The target is the molybdopterin synthase sulfur carrier subunit from Alphaproteobacteria.

Target sequence: MITCVYFAWVREGIGCESETIAPPADCTSLADIIHWLKGQSPGHHRVLADPSALRFAINLDHATLESPIREGDELAIFPPITGG

Starting antibody Fv, with VH and VL each numbered sequentially: VH: EVQLVESGGGVVQPGRSLRLSCAASGFTLSDHTMHWVRQAPGKGPEWVAVIGYNGGRTHSADSVKGRFTISRDNSFNTLYLQMNSLGPEDTAVYYCARPRGTGITALLLMNLAFWGQGTLVTVSS VL: QSVLTQPPSVSGAPGQRVTISCTGSSSDTEVFFDVHWYQQLPGRAPKLLIFDDGQRHSGVPDRFSGSKSGTSASLAITGLQTEDEAYYYCQSPLGPRTPGVFGGGTKVTVL

Backbone model:
């Protein structure tokens, strides 16, 4: 289980401020999680279409698409300061 | 009714330790992300520490990292802040606080709708 | 590293409108979104007024409103009342290392 938290227009587009997800076991990087999340709803697909327009954190540390992600992690997805 | 009641504040000498308690009622503490926020005299609030709902993942402000530890006891619905190596810069009113949401909350949620009355910690010689 | 700048004080007569600015500062690594506003009466804990830039918390009168544009946010109080005399703090979840940073506060004085 991974806890996702969403801010600003990411929250508005996805439709919730946080959720728990259970991605497939072979999703081991942030890129894998983002790809899987895009398939969960039209809102997810639209918001996550261009990951370069977004910022990510795992457990309160900056993350990149190559970052590993594990059971029990918290993933934050938010816009850059100018995307607000 | 959600209530948070802090206790354990007092006057202590520099270098000493103190443990603050926050008794929660009207909700199950372990279901929520919980925070400690402090406010020095004449200053704005400063976030201190957070503990997550699941498994108790914690994070602390750089100003207190290594010295302060947030924890909780779900059996007593009580949040704690262990404060070690106290200095004059730690003098403040300490509040426990909870975000507005219901159910599972993330560590970064800081729309703090529920606050205790605060407990004063004074570090002086 | 994040700093939120507020004016130290504003004042108004009863019935007037006052506004309080909150400006994010300086670092390219800062994020400034989902601004929250708190009222703190003397001797009391802070009280959430506005969350997520402009949503009023339960029980907050509609004479309090929030807005945000770019790196600046504003709290407006219309129909100013004597009980509105307090300190007001903005707060933003600035970056992944800190859940939120508070501004230095603005004292509102009712003349």
């Amino acid at each position: 289980m991974i806890t996702c938290v969403y801010f600003a227009w990411v929250r508005e587009g996805i439709g919730c401020e946080s959720e728990t997800i259970a991605p497939p076991a072979d999703c081991t990087s942030l890129a894998d999680i983002i790809h899987w999340l895009k398939g969960q709803s039209p809102g997810h697909h639209r918001v996550l279409a261009d990951p370069s327009a977004l910022r990510f954190a795992i457990n309160l540390d900056h993350a990149t698409l190559e970052s590993p992600i594990r059971e029990g992690d918290e993933l934050a997805i938010f816009p850059p300061i100018t995307g607000g | 009714e959600v209530q948070l009641v802090e206790s354990g504040g007092g006057v202590v000498q520099p270098g000493r330790s103190l443990r603050l308690s926050c008794a929660a009622s009207g909700f199950t503490l372990s279901d929520h992300t919980m925070h400690w926020v402090r406010q020095a005299p004449g200053k704005g609030p400063e976030w201190v520490a957070v503990i997550g709902y699941n498994g108790g993942r914690t994070h602390s402000a750089d100003s207190v990292k290594g010295r302060f530890t947030i924890s909780r006891d779900n059996s007593f619905n009580t949040l704690y802040l262990q404060m070690n190596s106290l200095g004059p810069e730690d003098t403040a009113v300490y509040y426990c606080a909870r975000p507005r949401g219901t159910g599972i909350t993330a560590l970064l949620l800081m729309n703090l709708a529920f606050w205790g009355q605060g407990t004063l910690v004074t570090v002086s010689s | 590293q994040s700093v939120l700048t507020q004016p130290p004080s504003v004042s108004g007569a009863p019935g007037q409108r006052v506004t309080i600015s909150c400006t994010g500062s300086s670092s390219d690594t800062e994020v400034f979104f989902d601004v929250h506003w708190y009222q703190q009466l003397p001797g009391r804990a802070p009280k959430l007024l506005i969350f997520d830039d402009g949503q009023r918390h339960s029980g907050v009168p509609d004479r309090f409103s929030g807005s945000k544009s770019g790196t600046s946010a504003s709290l407006a109080i219309t129909g100013l009342q004597t009980e509105d005399e307090a300190y007001y703090y903005c707060q933003s979840p600035l970056g992944p290392r800190t859940p939120g940073v508070f501004g230095g506060g603005t004292k509102v004085t009712v003349l």

All structures and binding outcomes described here are computed by a model, and none is measured.

VL Asp34 rests against the target's Phe7, hydrogen-bonds to its Ala8 backbone and forms a salt bridge with its Arg11. What happens if we mutate VL aspartate 34 to phenylalanine?

Prediction: The mutation is predicted to diminish binding, and the complex cannot be modelled reliably. Phenylalanine can supply neither polar interaction, which probably explains the loss. The starting design remains our baseline.

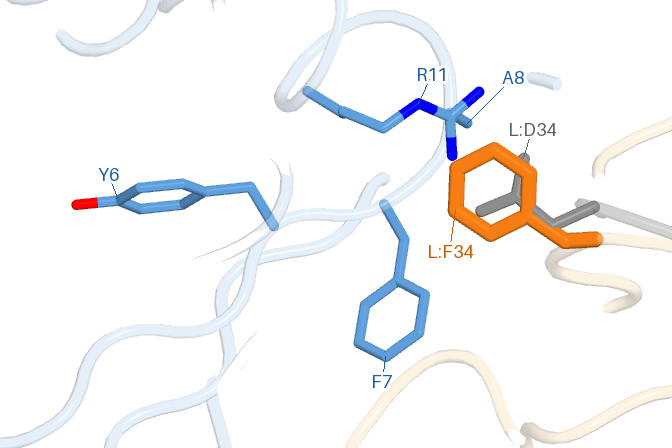
VL aspartate 34 (gray) to phenylalanine (orange), overlaid on the baseline pose, with target Phe7, Ala8 and Arg11 in blue. Throughout, dashed lines are the polar contacts of just the one model drawn; the text goes by what most predictions agree on, which may be fewer bonds.

VH His59 lies against target Leu60. What does mutating VH histidine 59 to alanine do?

Prediction: Predicted binding is essentially unchanged. Alanine only grazes Leu60, while VH Asn111 gains a hydrogen bond to target Glu17. The histidine may contribute little, or the new bond may offset its loss. The baseline keeps histidine.

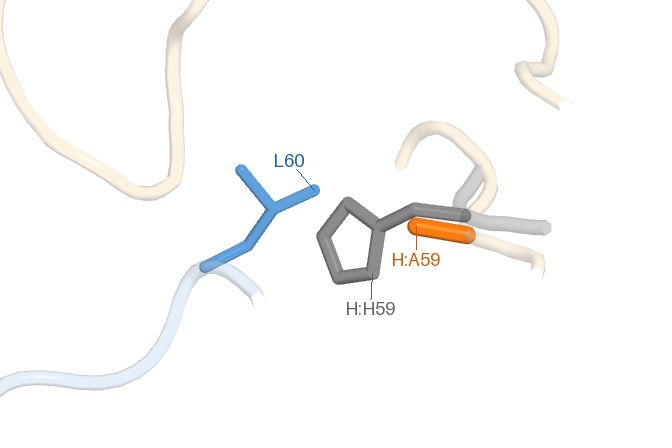
VH histidine 59 to alanine, beside target Leu60.

VL Arg97 makes a backbone-to-backbone hydrogen bond with target Leu60 and a salt bridge with target Asp61. How does a design with VL arginine 97 to tyrosine fare?

Prediction: Predicted binding is greatly reduced, with no dependable structure. Tyrosine could in principle keep the backbone bond, so the missing positive charge is the likelier cause.

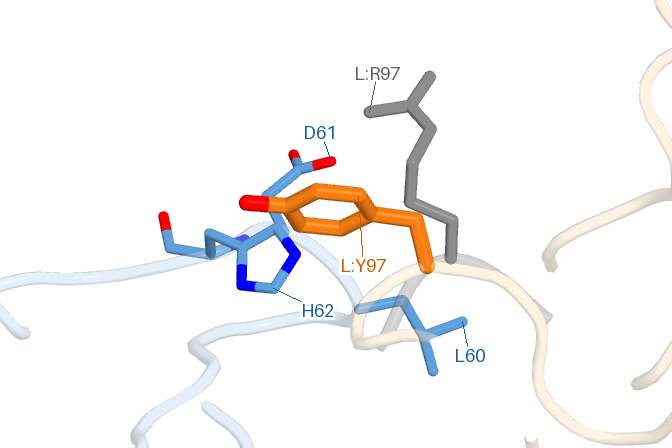
VL arginine 97 to tyrosine, overlaid near target Leu60, Asp61 and His62.

VH Tyr53 brushes target Thr3 and Thr20, VH Arg100 target Glu17, and VH Ile104 target Ser18 and Thr20. What if we mutate tyrosine 53 to leucine, arginine 100 to serine and isoleucine 104 to tyrosine?

Prediction: Together they are predicted to diminish binding. The binder's placement is uncertain, and such faint original contacts do not explain the loss.

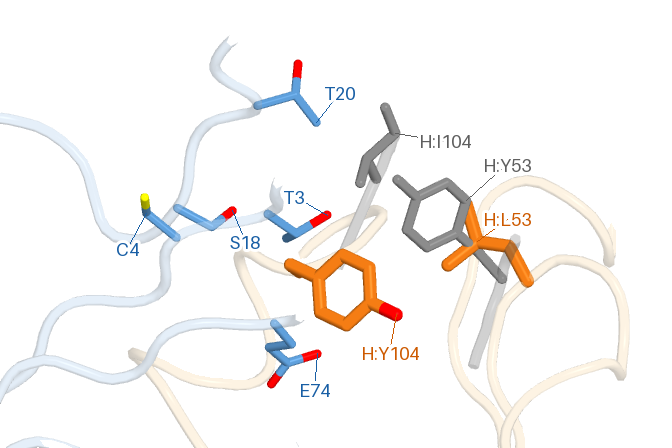
VH isoleucine 104 to tyrosine and tyrosine 53 to leucine, overlaid near target Thr3, Ser18 and Thr20.

VL Phe33 nestles among the target's Phe7, Ala8, Phe78 and Pro79. What follows from VL phenylalanine 33 to lysine?

Prediction: Predicted binding is reduced. No trustworthy complex emerges, but a charged side chain presumably suits this nonpolar patch poorly.

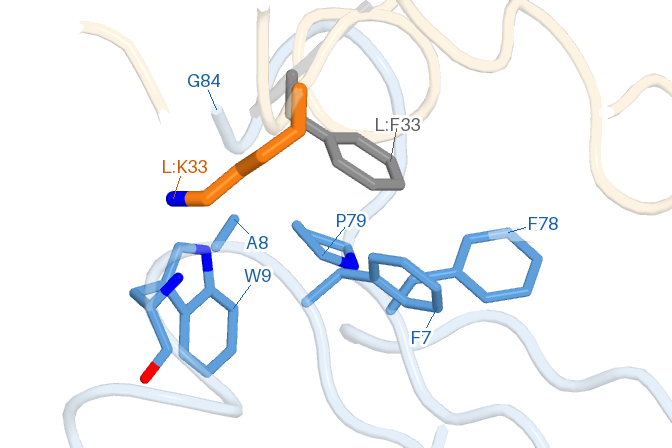
VL phenylalanine 33 to lysine, overlaid among target Phe7, Ala8, Phe78 and Pro79.

VH Arg57 touches target Asn59, hydrogen-bonds to the Gly72 backbone and pairs with Asp73. VH Leu108 contacts target Phe7 and Leu60, and VL Pro96 target Ala57 and His62. What comes of combining VH arginine 57 to tyrosine, VH leucine 108 to glutamine and VL proline 96 to serine?

Prediction: This design is predicted to diminish binding sharply, and its contacts are unresolved. It gives up a salt bridge and makes two nonpolar side chains polar, any of which could be responsible.

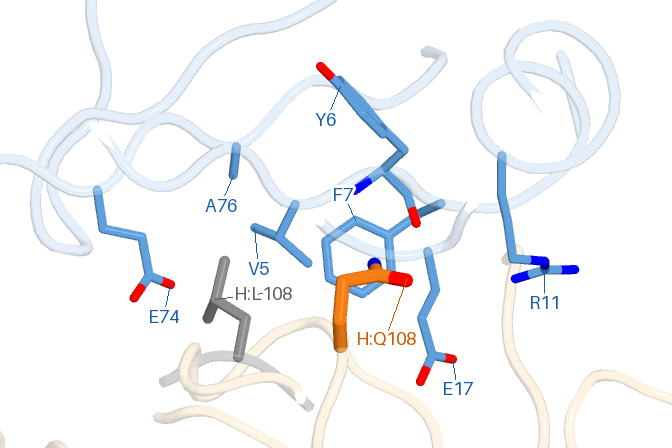
VH leucine 108 to glutamine, overlaid near target Val5, Phe7 and Glu74.

While VH Leu108 sits on target Phe7 and Leu60, VL Glu30 scarcely reaches target Ile81, and VL Gly100 has no stable contact. How about VH leucine 108 to phenylalanine, VL glutamate 30 to aspartate and VL glycine 100 to serine?

Prediction: Predicted binding is strongly reduced, without a reliable bound arrangement. Extra bulk at VH 108 or VL 100 might crowd the loops, though the three effects cannot be separated.

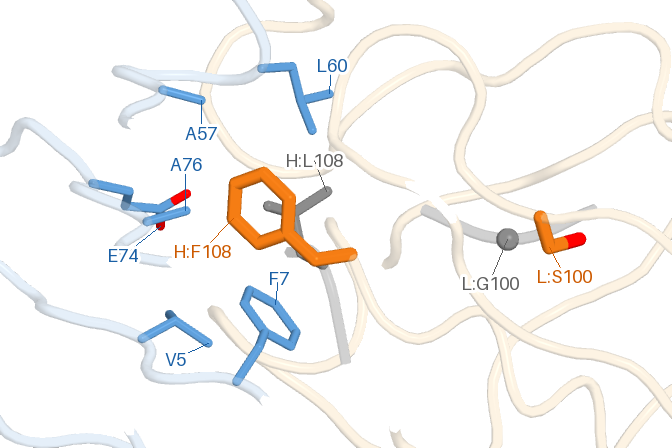
VH leucine 108 to phenylalanine and VL glycine 100 to serine, with target Phe7, Ala57 and Leu60.

VH Leu109 leans on target Val5 and Glu17. Recall that VH Arg57 pairs with target Asp73 and VL Phe33 occupies the nonpolar patch. What do you expect from VH arginine 57 to lysine, VH leucine 109 to glycine and VL phenylalanine 33 to glutamate?

Prediction: The combination is predicted to diminish binding, leaving the geometry uncertain. Lysine preserves the charge, so lost nonpolar packing at the other two positions is a plausible, unproven cause.

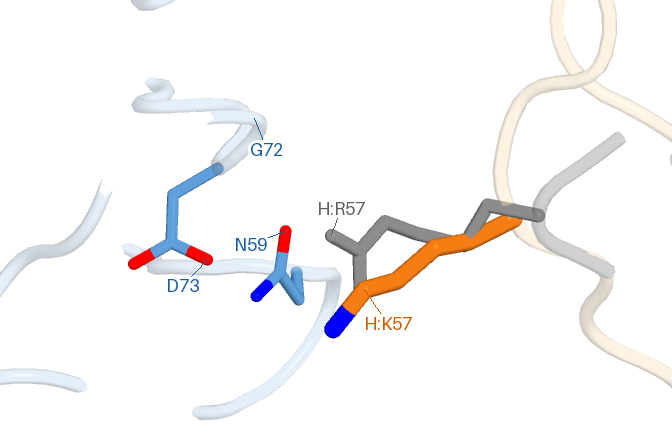
VH arginine 57 to lysine, overlaid near target Asn59, Gly72 and Asp73.

In the third VH loop, Arg100 skims target Glu17, Ile104 skims target Ser18 and Thr20, and Leu109 presses on target Val5 and Glu17. What happens with arginine 100 to lysine, isoleucine 104 to valine and leucine 109 to asparagine?

Prediction: Predicted binding is greatly reduced, and the new contacts cannot be assigned. Suspicion falls on asparagine, the least conservative mutation, but it is not tested alone.

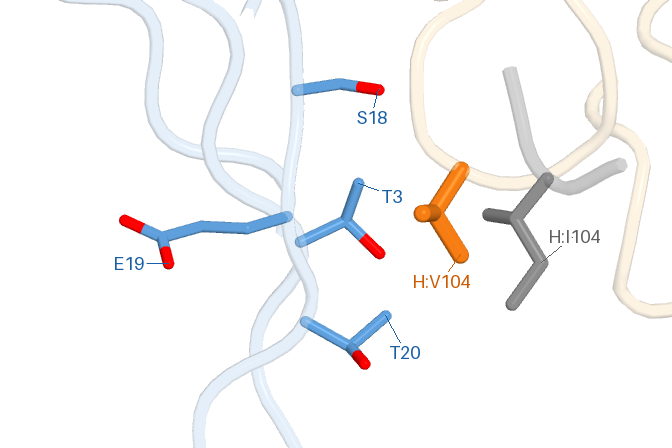
VH isoleucine 104 to valine, overlaid near target Thr3, Ser18 and Thr20.

Return to VH His59, against target Leu60. How does VH histidine 59 to phenylalanine turn out?

Prediction: It is predicted to diminish binding severely, with no convincing pose. Since alanine is tolerated, the trouble probably lies in accommodating the larger, nonpolar ring rather than in losing histidine.

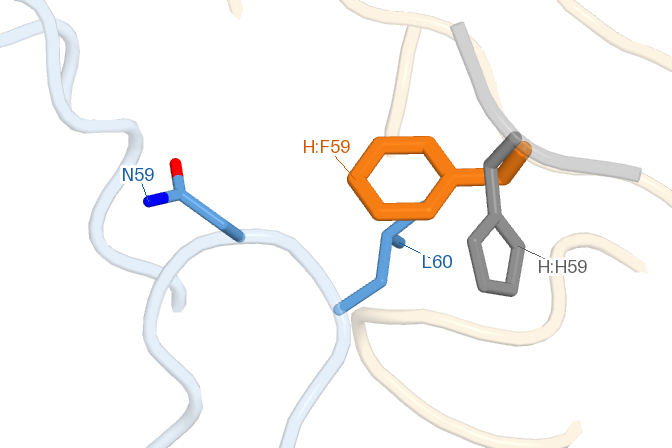
VH histidine 59 to phenylalanine, overlaid beside target Asn59 and Leu60.

VH Leu107 fits against target Leu60 and Glu74, and its backbone hydrogen-bonds to Glu74. What is the effect of VH leucine 107 to tryptophan?

Prediction: Predicted binding is sharply reduced. The structure is uncertain, but the bulky indole may displace the loop, costing both the packing and the hydrogen bond.

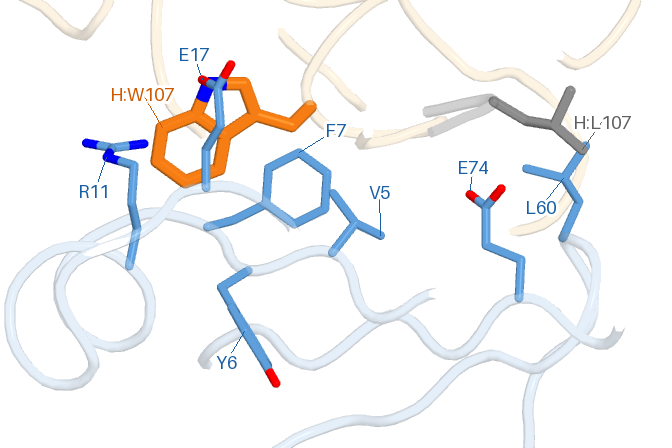
VH leucine 107 to tryptophan, overlaid near target Phe7, Leu60 and Glu74.

Consider VL Phe33 again, amid target Phe7, Ala8, Phe78 and Pro79. What if we mutate VL phenylalanine 33 to tyrosine?

Prediction: The added hydroxyl is predicted to diminish binding greatly, and no pose is secure. As with lysine, polarity seems unwelcome here, and a rigid ring may have difficulty turning its polar tip toward water.

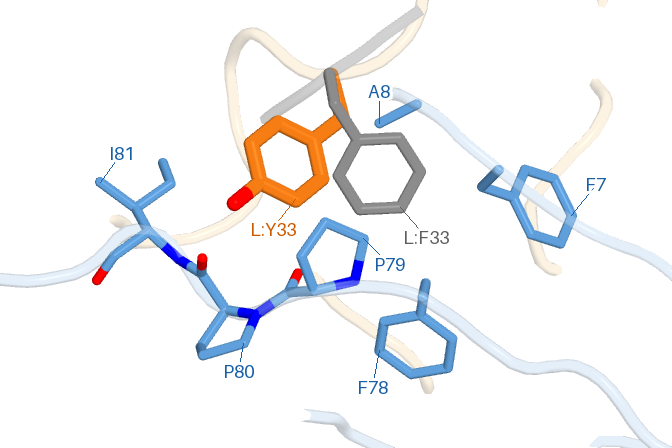
VL phenylalanine 33 to tyrosine, with target Phe7, Ala8, Phe78 and Pro79.

VL Asp52 touches target Arg11 and forms a salt bridge with it, while lying near the similarly charged target Glu17. Where does VL aspartate 52 to tyrosine take us?

Prediction: Predicted binding is improved. Tyrosine lies against both Arg11 and Glu17 and hydrogen-bonds to the latter. Replacing repulsion with a hydrogen bond and broader packing apparently outweighs the lost salt bridge. This design becomes the baseline.

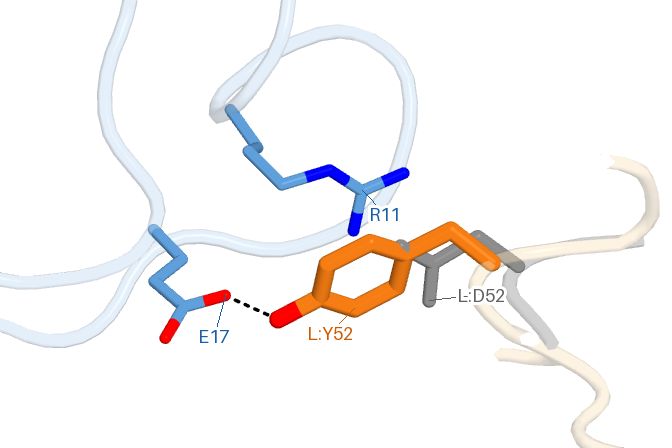
VL aspartate 52 to tyrosine, with target Arg11 and Glu17.

VL Thr29 makes glancing contact with target Ile81. What does VL threonine 29 to isoleucine bring?

Prediction: Against the new baseline, predicted binding is greatly reduced, and the complex is poorly defined. So slight a contact does not explain this, though threonine might help shape its own loop.

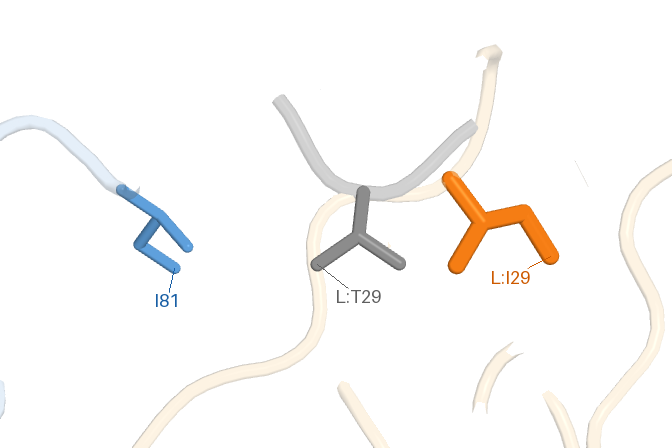
VL threonine 29 to isoleucine, overlaid beside target Ile81.

In this baseline, VH Arg57 touches and hydrogen-bonds to target Asn59 and pairs with Asp73. VH Ala106 meets target Val5 and Glu74, and VL Pro93 meets target Phe7. What results from VH arginine 57 to leucine, VH alanine 106 to proline and VL proline 93 to valine?

Prediction: The trio is predicted to boost binding, and all three mutations enter the baseline. VH Pro106 keeps alanine's contacts and adds target Thr3 and Ser18, while VL Val93 stays on Phe7. VH Leu57 only brushes target Asn59 and Gly72, and VH Leu109 loses target Val5. Proline's wider contact and stiffer backbone may compensate for the losses, but no single mutation can be credited.

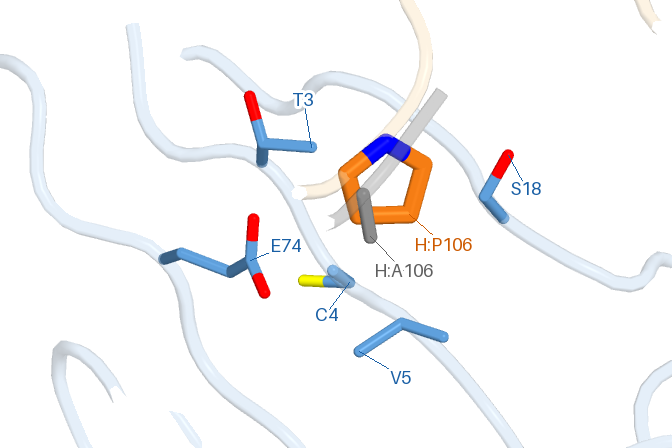
VH alanine 106 to proline, with target Thr3, Val5, Ser18 and Glu74.

VH Ile104 now lightly touches target Thr3, Ser18 and Thr20. How does the design respond to VH isoleucine 104 to glycine?

Prediction: Predicted binding is reduced. Glycine makes no lasting target contact, so either those light touches matter or the loop becomes too flexible. Isoleucine stays.

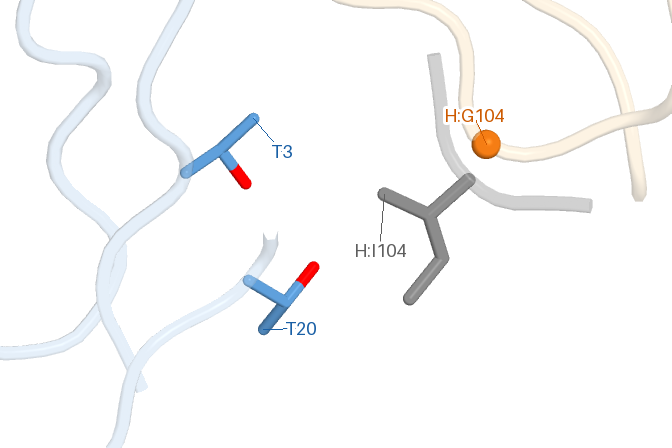
VH isoleucine 104 to glycine, with target Thr3 and Thr20.

VH Asn111 just reaches target Glu17. What would you guess for VH asparagine 111 to isoleucine?

Prediction: This mutation is predicted to boost binding and is kept. Isoleucine has no consistent target contact, but VL Pro99 now meets target Leu60, while VH Leu108 loses a contact with target Val5. The benefit may come indirectly from loop rearrangement, although the contacts do not settle it.

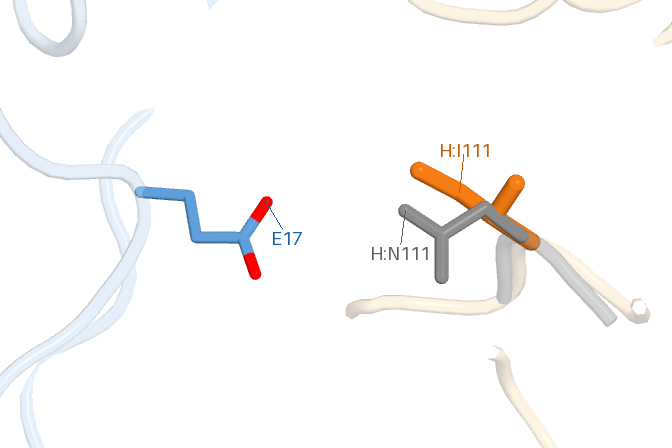
VH asparagine 111 to isoleucine, with target Glu17.

That design is the best overall, carrying VH Leu57, Pro106 and Ile111 with VL Tyr52 and Val93. Its predicted binding is greatly improved over the start, and its interface is modelled with moderate confidence.

Final sequence: VH: EVQLVESGGGVVQPGRSLRLSCAASGFTLSDHTMHWVRQAPGKGPEWVAVIGYNGGLTHSADSVKGRFTISRDNSFNTLYLQMNSLGPEDTAVYYCARPRGTGITPLLLMILAFWGQGTLVTVSS VL: QSVLTQPPSVSGAPGQRVTISCTGSSSDTEVFFDVHWYQQLPGRAPKLLIFYDGQRHSGVPDRFSGSKSGTSASLAITGLQTEDEAYYYCQSVLGPRTPGVFGGGTKVTVL

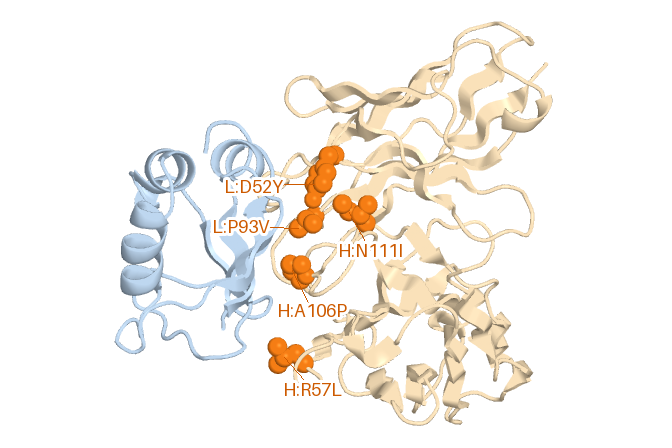
The final complex, with the target pale blue, the binder pale orange and the mutated side chains as orange spheres.

So what does this target want from a binder? The predictions favor a nonpolar stretch in the third VH loop: proline at 106 and leucines at 107 to 109, covering target Val5, Phe7, Leu60 and Glu17, with backbone hydrogen bonds to target Glu74. In VL, Val93, Pro96 and Pro99 extend the packing across target Phe7, Ala57, Leu60, His62 and Phe78. Around the target's Arg11 and Glu17, the predictions favor aspartate at VL 34 and tyrosine at VL 52, with VH Arg100 supplying a salt bridge to Glu17.

They also favor keeping VL Thr29, Phe33 and Arg97, although none is a main contact in the final model, whereas the VH Arg57 salt bridge appears expendable, at least in combination. They argue against tryptophan at VH 107, phenylalanine at VH 59 or VL 34, polar groups at VL 33 and glycine at VH 104.